Researcher: The target is the predicted transcriptional regulator YdeE from Fodinibius, a protein with an AraC-type DNA-binding domain.

Target sequence, possibly a single domain: MTIVEKKSFTVVGLPVTATWQQLHEKMPTAWKLFKERLTEIAGRKNDVMMDLSLDVADGRYRQFIGVEVEGDPHLPDDMEKVTIPSQTYIYEHHEGDITDIAQTFGAMYDWAEQQEVDAGDFKIDYGYTRDRPESPHDLYIKIED

Starting minibinder: MKYTKKQEKFLKMVEDSKEELGDLFPEDFLDQVEDYLEVYENSYSPEEAEEALGDLVNGYITAFSLLKLEKKKRK

In silico complex, binder last:
Amino acid sequence: MTIVEKKSFTVVGLPVTATWQQLHEKMPTAWKLFKERLTEIAGRKNDVMMDLSLDVADGRYRQFIGVEVEGDPHLPDDMEKVTIPSQTYIYEHHEGDITDIAQTFGAMYDWAEQQEVDAGDFKIDYGYTRDRPESPHDLYIKIED
Amino acid sequence: MKYTKKQEKFLKMVEDSKEELGDLFPEDFLDQVEDYLEVYENSYSPEEAEEALGDLVNGYITAFSLLKLEKKKRK
Repeated sequence: MTIVEKKSFTVVGLPVTATWQQLHEKMPTAWKLFKERLTEIAGRKNDVMMDLSLDVADGRYRQFIGVEVEGDPHLPDDMEKVTIPSQTYIYEHHEGDITDIAQTFGAMYDWAEQQEVDAGDFKIDYGYTRDRPESPHDLYIKIED
Repeated sequence: MKYTKKQEKFLKMVEDSKEELGDLFPEDFLDQVEDYLEVYENSYSPEEAEEALGDLVNGYITAFSLLKLEKKKRK
């Protein structure tokens, strides 16, 4: 695990707001829809998809399933754009089974506690592809000031 | 019902999550996963069923990682 800076970037995709009890239902539905609509996004930097955990408030999680874009592309109907500022993260490259990603995020929070680093709620899970579900992921947790 | 190796691994992960999360584990979630897999096997082509499993796994990873982190923060 390392500390890295990541420059500002823009993601186009589908928001999901859910209680944690609803996530197991709403997230698969959103992923299916996003994968079907991926080709509508013209300005894609690449076809690697990500799940952003934007924040959590009052037991509601704001997730965002999307793809990085360059420039200012036309937004498809019912899609949104989020711009993530330049900021600092705890980073880990995950080459294991994708079913173990939750354990890797947990280890990143444990590492932050040991380093006395203020790990926040904002997370990036980057590496989803349509045809290679076992692809490596890049995992980021925002460091709070 | 006979599950593929990938489905068995996913079901085991869900069962382990139930024990780990205790009261935080959504009621009936394991039954919902099993019903989901049965519907896909009976209603979709092999290609559609494989994609649907991938979407279910992606959604579960997201939801479960958030639930585990929420439980950890409460400690």

Modeller: All structures and binding outcomes here are computed, not measured.

Researcher: What does A63N/L66D do? Both original residues touch the target's Leu23, and Leu66 also meets its Tyr61 and Gln63.

Modeller: The mutant ranks worse, with no reliable pose. Polar groups, especially a charge, probably suit this largely hydrophobic patch poorly.

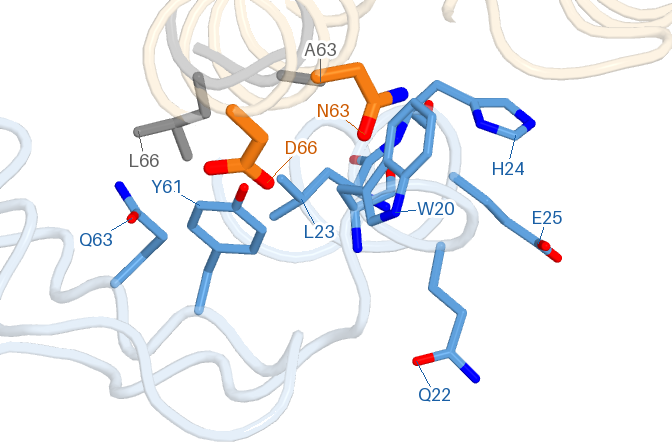
A63N/L66D overlaid on the starting pose near target Leu23, Tyr61 and Gln63, with old side chains gray, new ones orange and target residues blue. These views use one predicted model apiece and draw its polar contacts as dashes; the discussion ignores those that don't recur across predictions.

Researcher: In E51K/L67D, Glu51 starts out salt-bridged to target Arg130, and Leu67 rests against target Trp20.

Modeller: This is expected to reduce affinity. No convincing pose emerges, perhaps because like charges meet, or because aspartate cannot cover the tryptophan.

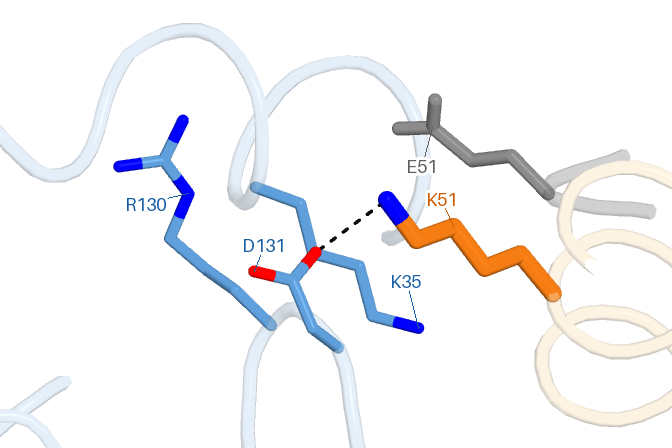
E51K beside target Lys35, Arg130 and Asp131.

Researcher: And E51R/L66M/K68R? Besides Glu51 and Leu66, it changes Lys68, which grazes target Gln103.

Modeller: It ranks about level. Arg51 has no lasting partner, Met66 keeps target Tyr61, and Arg68 skims target Ala102 and Gly106. The Arg130 bridge looks dispensable.

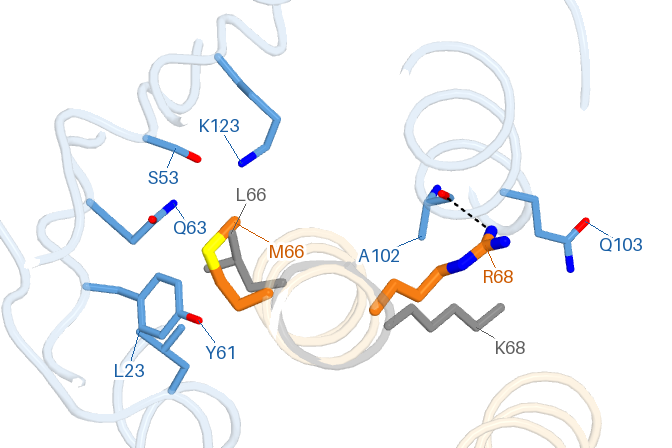
L66M/K68R near target Tyr61, Ala102 and Gln103.

Researcher: What about G54D/A63Q? Gly54 brushes target Lys35, and Ala63 touches target Leu23.

Modeller: It ranks far better and becomes the template, the design that further edits build on. The binder's Gln63 lies against target Trp20, Leu23 and His24, hydrogen-bonding to His24 and the backbone of Trp20 and Gln21. Asp54 makes only glancing contacts, so the glutamine's network is the likelier cause, though neither edit appears alone.

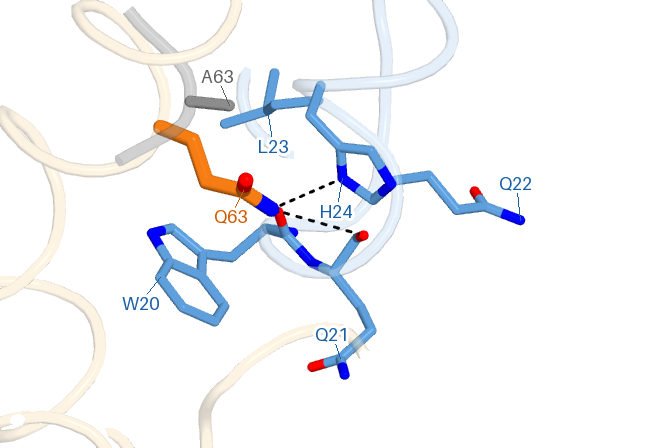
A63Q among target residues Trp20 to His24.

Researcher: Next is Q32N/D55N/L69F. Gln32 hydrogen-bonds to target His24's backbone, and Leu69 touches target Asp121. Asp55 lies against the target's Pro28, Trp31 and Lys32 and salt-bridges its Lys35.

Modeller: Predicted affinity is essentially unchanged. Asn32 loses contact, Asn55 trades the bridge for a hydrogen bond, and Phe69 adds target Val56, Tyr61 and Tyr109. Gains and losses may cancel.

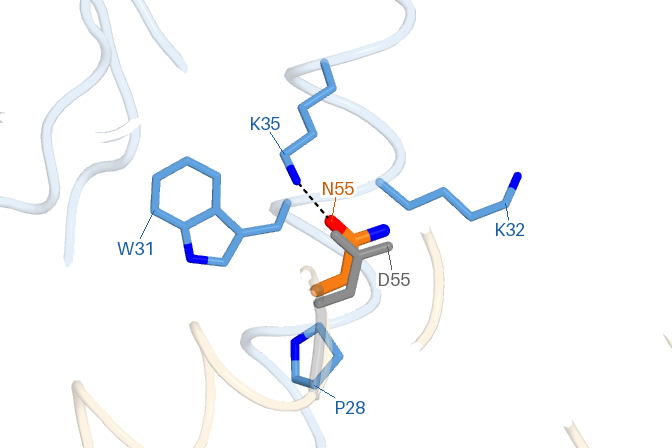
D55N with target Pro28, Trp31, Lys32 and Lys35.

Researcher: F29L/D55F/Q63E alters Asp55 again, plus the binder's Phe29 and Gln63, which both contact target His24.

Modeller: The mutant ranks far worse and has no dependable pose. Glutamate lacks glutamine's side-chain hydrogen-bond donor, and phenylalanine may crowd position 55.

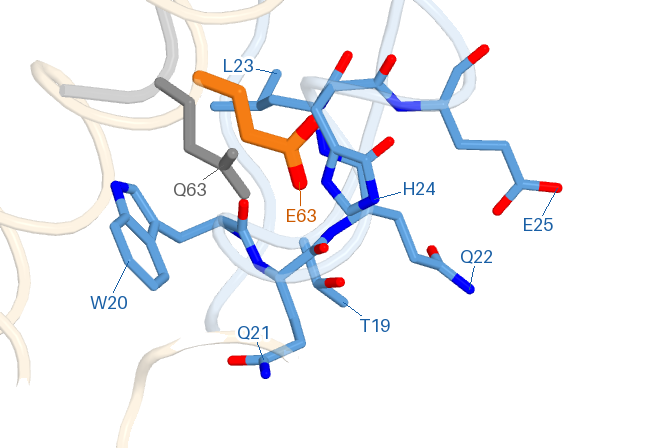
Q63E overlaid on the template's pose near target Trp20, Gln21 and His24.

Researcher: How does S17D/E51D fare? Ser17 has no steady partner, and Glu51 now only grazes target Lys35.

Modeller: It is expected to reduce affinity greatly. The binder shifts, and its Gln63 loses backbone hydrogen bonds with target Trp20 and Gln21. The edited residues' own contacts hardly change and don't explain this.

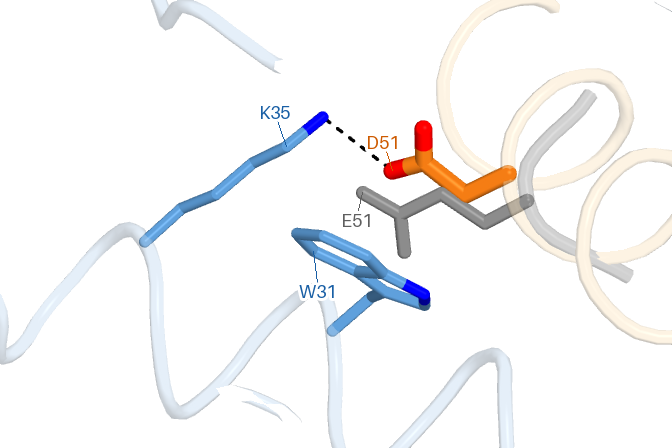
E51D near target Trp31 and Lys35, with the old binder overlaid on the new pose.

Researcher: And D55P/S65P, replacing Asp55 and the serine against target Phe105?

Modeller: That ranks far worse, without a credible pose. Both prolines fall in the binder's third helix, where they probably break the backbone hydrogen bonding.

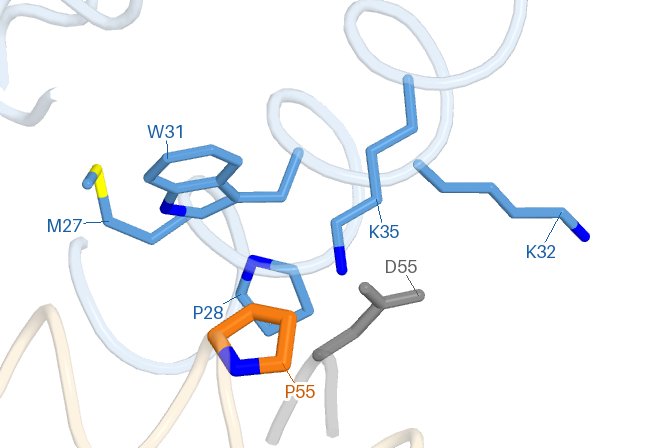
D55P near target Pro28, Trp31 and Lys35.

Researcher: E51D/V57T shortens the glutamate near target Lys35 and replaces the valine touching target Ile98.

Modeller: This is expected to enhance affinity, and both edits enter the template. Their contacts stay the same, leaving the cause unclear, although binder Lys73 regains a salt bridge to target Asp121. Asp51 alone evidently doesn't account for the S17D/E51D result.

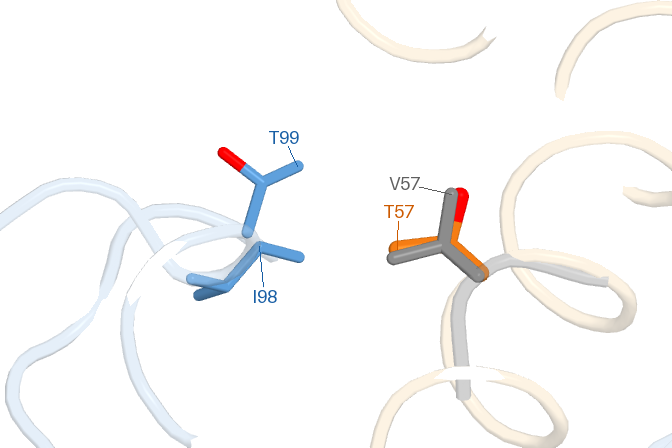
V57T beside target Ile98 and Thr99.

Researcher: Then N58R/T62S/K75R? Asn58 meets target Trp31 and Tyr128. Thr62 touches the target's Leu23, Met27 and Gln63 and hydrogen-bonds to its Asp51. Lys75 has no regular contact.

Modeller: It ranks better, so all three carry forward. Arg58 keeps both aromatic contacts and hydrogen-bonds to target Thr129's backbone, despite the like charge of target Lys35 nearby. Ser62 hydrogen-bonds to the target's Asp51 and Gln63, while Arg75 stays free. The added bonds plausibly help, as may a bridge from the binder's Asp51 to target Lys35.

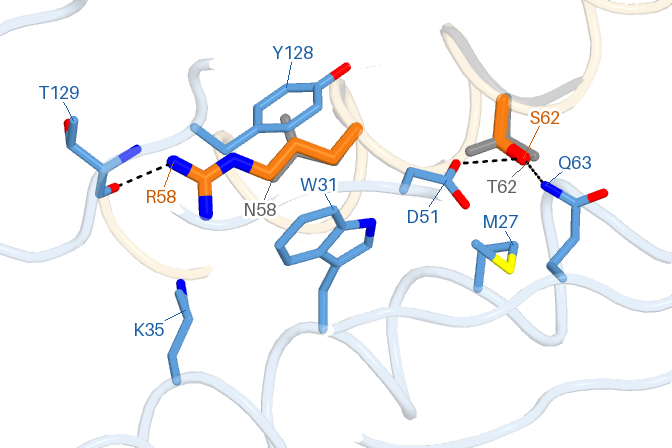
N58R/T62S with target Trp31, Asp51, Gln63, Tyr128 and Thr129.

Researcher: T57V/L69N restores valine against target Ile98 and changes the leucine on target Asp121.

Modeller: The mutant ranks worse. Val57 still touches Ile98, and Asn69 hydrogen-bonds to target Tyr109, Asp121 and Lys123. Those bonds may not repay the losses elsewhere, including binder Asp51's salt bridge.

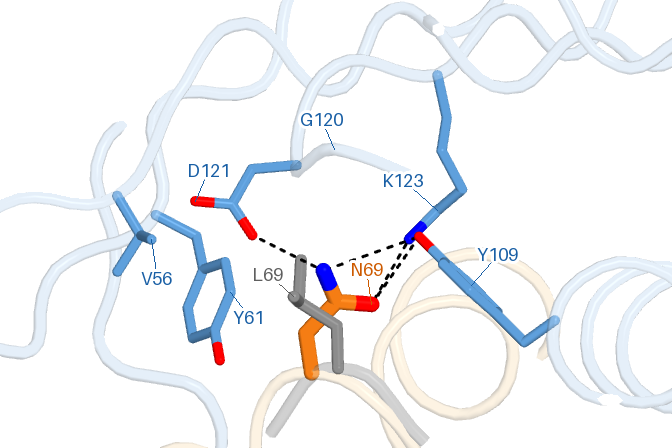
L69N near target Tyr109, Asp121 and Lys123.

Researcher: What of D55V/L56I/K68Y? Asp55 still bridges target Lys35, and Leu56 skims target Pro28. Lys68 lies on target Gly106 and Tyr109 and pairs with its Asp110.

Modeller: It is expected to reduce affinity. Val55 keeps the packing and binder Asp54 takes over Lys35, while Ile56 changes little. Tyr68 adds target Ala102 but gives up the Asp110 bridge, a possible cause.

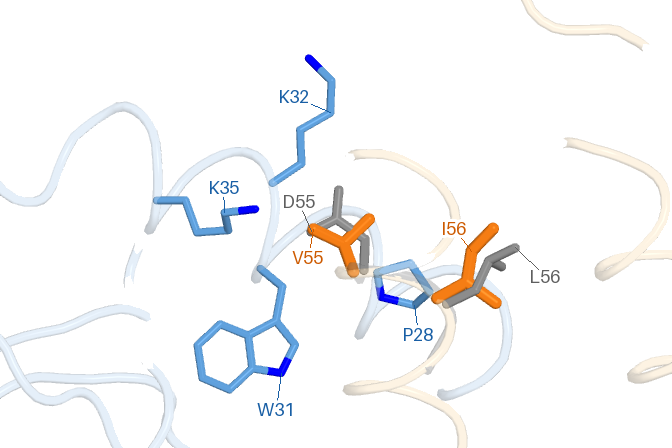
D55V/L56I by target Pro28, Trp31, Lys32 and Lys35.

Researcher: In L66W/E70N, the original leucine touches target Tyr61 and Lys123, while the glutamate contacts target Trp20 and hydrogen-bonds to Tyr61.

Modeller: This ranks worse. Trp66 reaches more of the target, including Ser53 and Val56, but Asn70 loses Trp20 and the binder's Gln63 loses hydrogen bonds. The extra bulk may disturb that network.

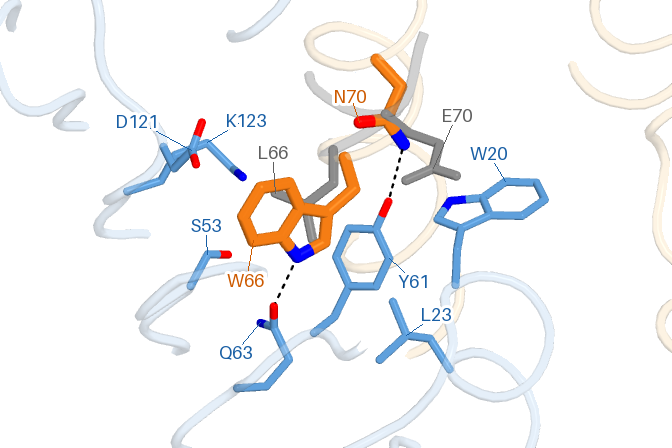
L66W/E70N near target Trp20, Ser53 and Tyr61.

Researcher: D55F/T57L/Q63N changes the aspartate at target Lys35, the threonine on target Ile98 and the glutamine bonded to target His24.

Modeller: A large reduction in affinity is expected. The pose moves, Phe55 packs without a salt bridge, and Leu57 switches to target Thr99. Asn63 makes none of the glutamine's hydrogen bonds, probably because it is too short.

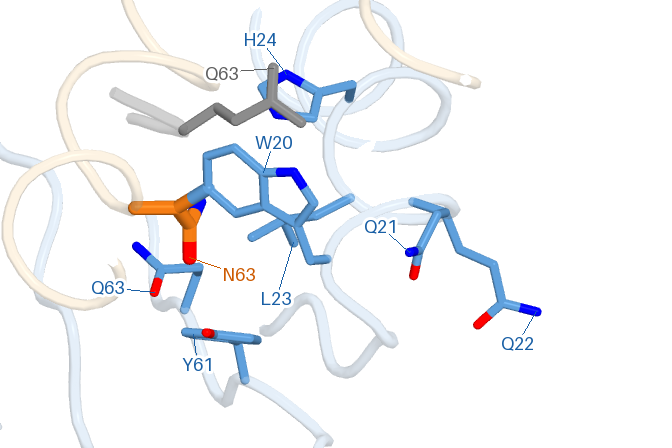
Q63N near target Trp20, Leu23, His24 and Tyr61.

Researcher: And L24Y/D55T/E70Q? Alongside Asp55 and Glu70, it edits loop residue Leu24, which brushes target Trp20 and Gln21.

Modeller: It ranks far worse. Tyr24 only grazes Trp20, and Gln70 preserves the glutamate's contacts. Thr55 loses target Trp31 and Lys35, which may contribute but hardly explains so large a drop.

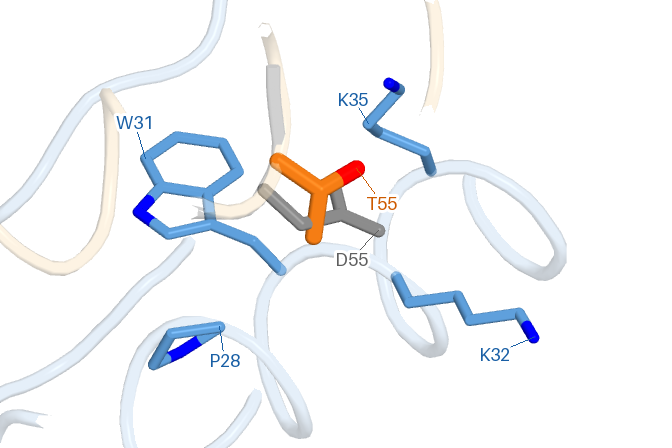
D55T with target Pro28, Trp31, Lys32 and Lys35.

Researcher: F29L/D55V replaces the phenylalanine on target His24 and the aspartate by target Trp31 and Lys35.

Modeller: The pair is expected to enhance affinity and joins the template. Leu29 keeps His24, Val55 packs against target Pro28, Trp31 and Lys32, and binder Asp54 bridges Lys35. Valine may suit that largely nonpolar surface while its neighbour supplies the charge. Both edits appeared in poorer mutants, so their companions seem to matter.

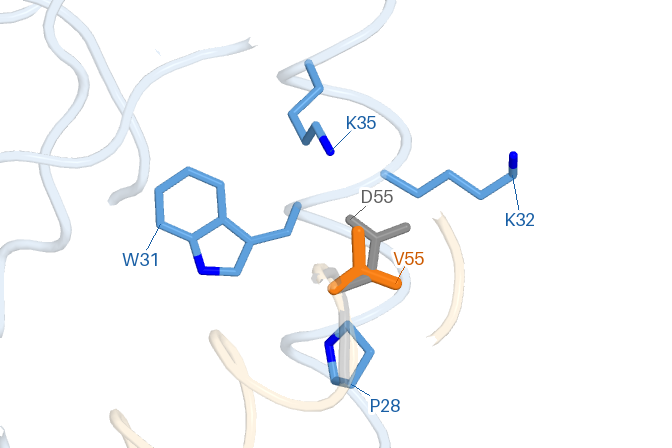
D55V against target Pro28, Trp31 and Lys32.

Researcher: What about E20I/K71R, where neither original residue steadily touches the target?

Modeller: It ranks worse. The replacements make no steady contact either, but binder Pro26 and Asp28 lose target His24. Any effect is presumably indirect.

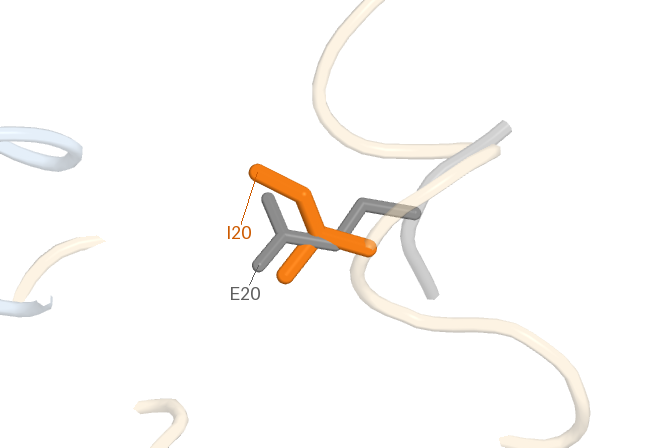
E20I, with no target residue close enough to draw.

Researcher: In R58H/E70D, Arg58 starts against target Trp31, Lys35 and Tyr128, bonded to Thr129's backbone, and Glu70 against target Trp20 and Tyr61.

Modeller: This is expected to reduce affinity. His58 keeps the aromatics and hydrogen-bonds to Lys35 but loses Thr129, while Asp70 scarcely reaches Tyr61. Both may be too short.

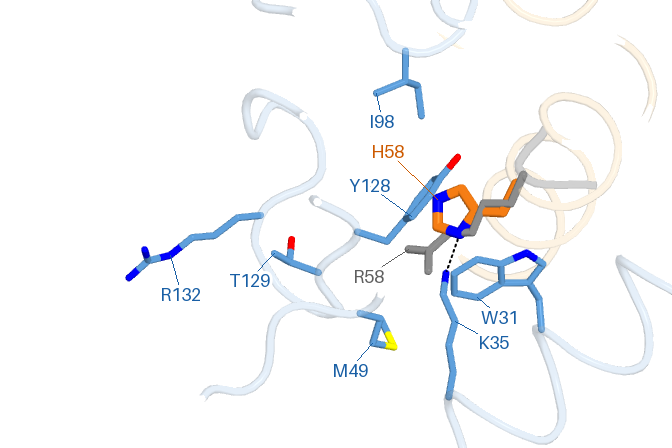
R58H near target Trp31, Lys35, Tyr128 and Thr129.

Researcher: Which design is best overall?

Modeller: The template carrying F29L/E51D/G54D/D55V/V57T/N58R/T62S/A63Q/K75R. It ranks far better than the start, with a confidently predicted interface.

Its sequence: MKYTKKQEKFLKMVEDSKEELGDLFPEDLLDQVEDYLEVYENSYSPEEAEDALDVLTRGYISQFSLLKLEKKKRR

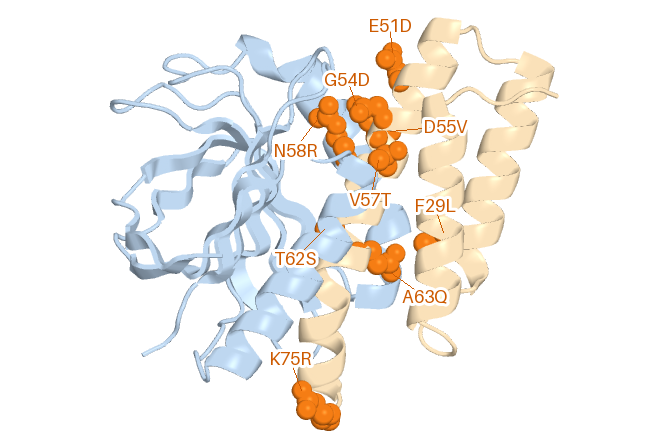
The final complex, with the target pale blue, the binder pale orange and changed side chains as orange spheres.

Researcher: What does this target want from a binder?

Modeller: The predictions favor an unbroken third helix with glutamine at 63, bonding to the target's Trp20 to His24 stretch. They also favor arginine at 58 along target Trp31 and Tyr128, a small hydroxyl at 62 for target Asp51, and valine at 55 with an acid at 54 for target Lys35. Leucines at 66 and 67 and glutamate at 70 cover target Tyr61 and Trp20, while lysines at 68 and 73 meet target Asp110 and Asp121.

They disfavor prolines in that helix, asparagine or glutamate at 63, phenylalanine at 55, aspartate at 66 or 67, tryptophan at 66 and shorter residues at 70. Every mutant combines edits, so these individual preferences remain inferences.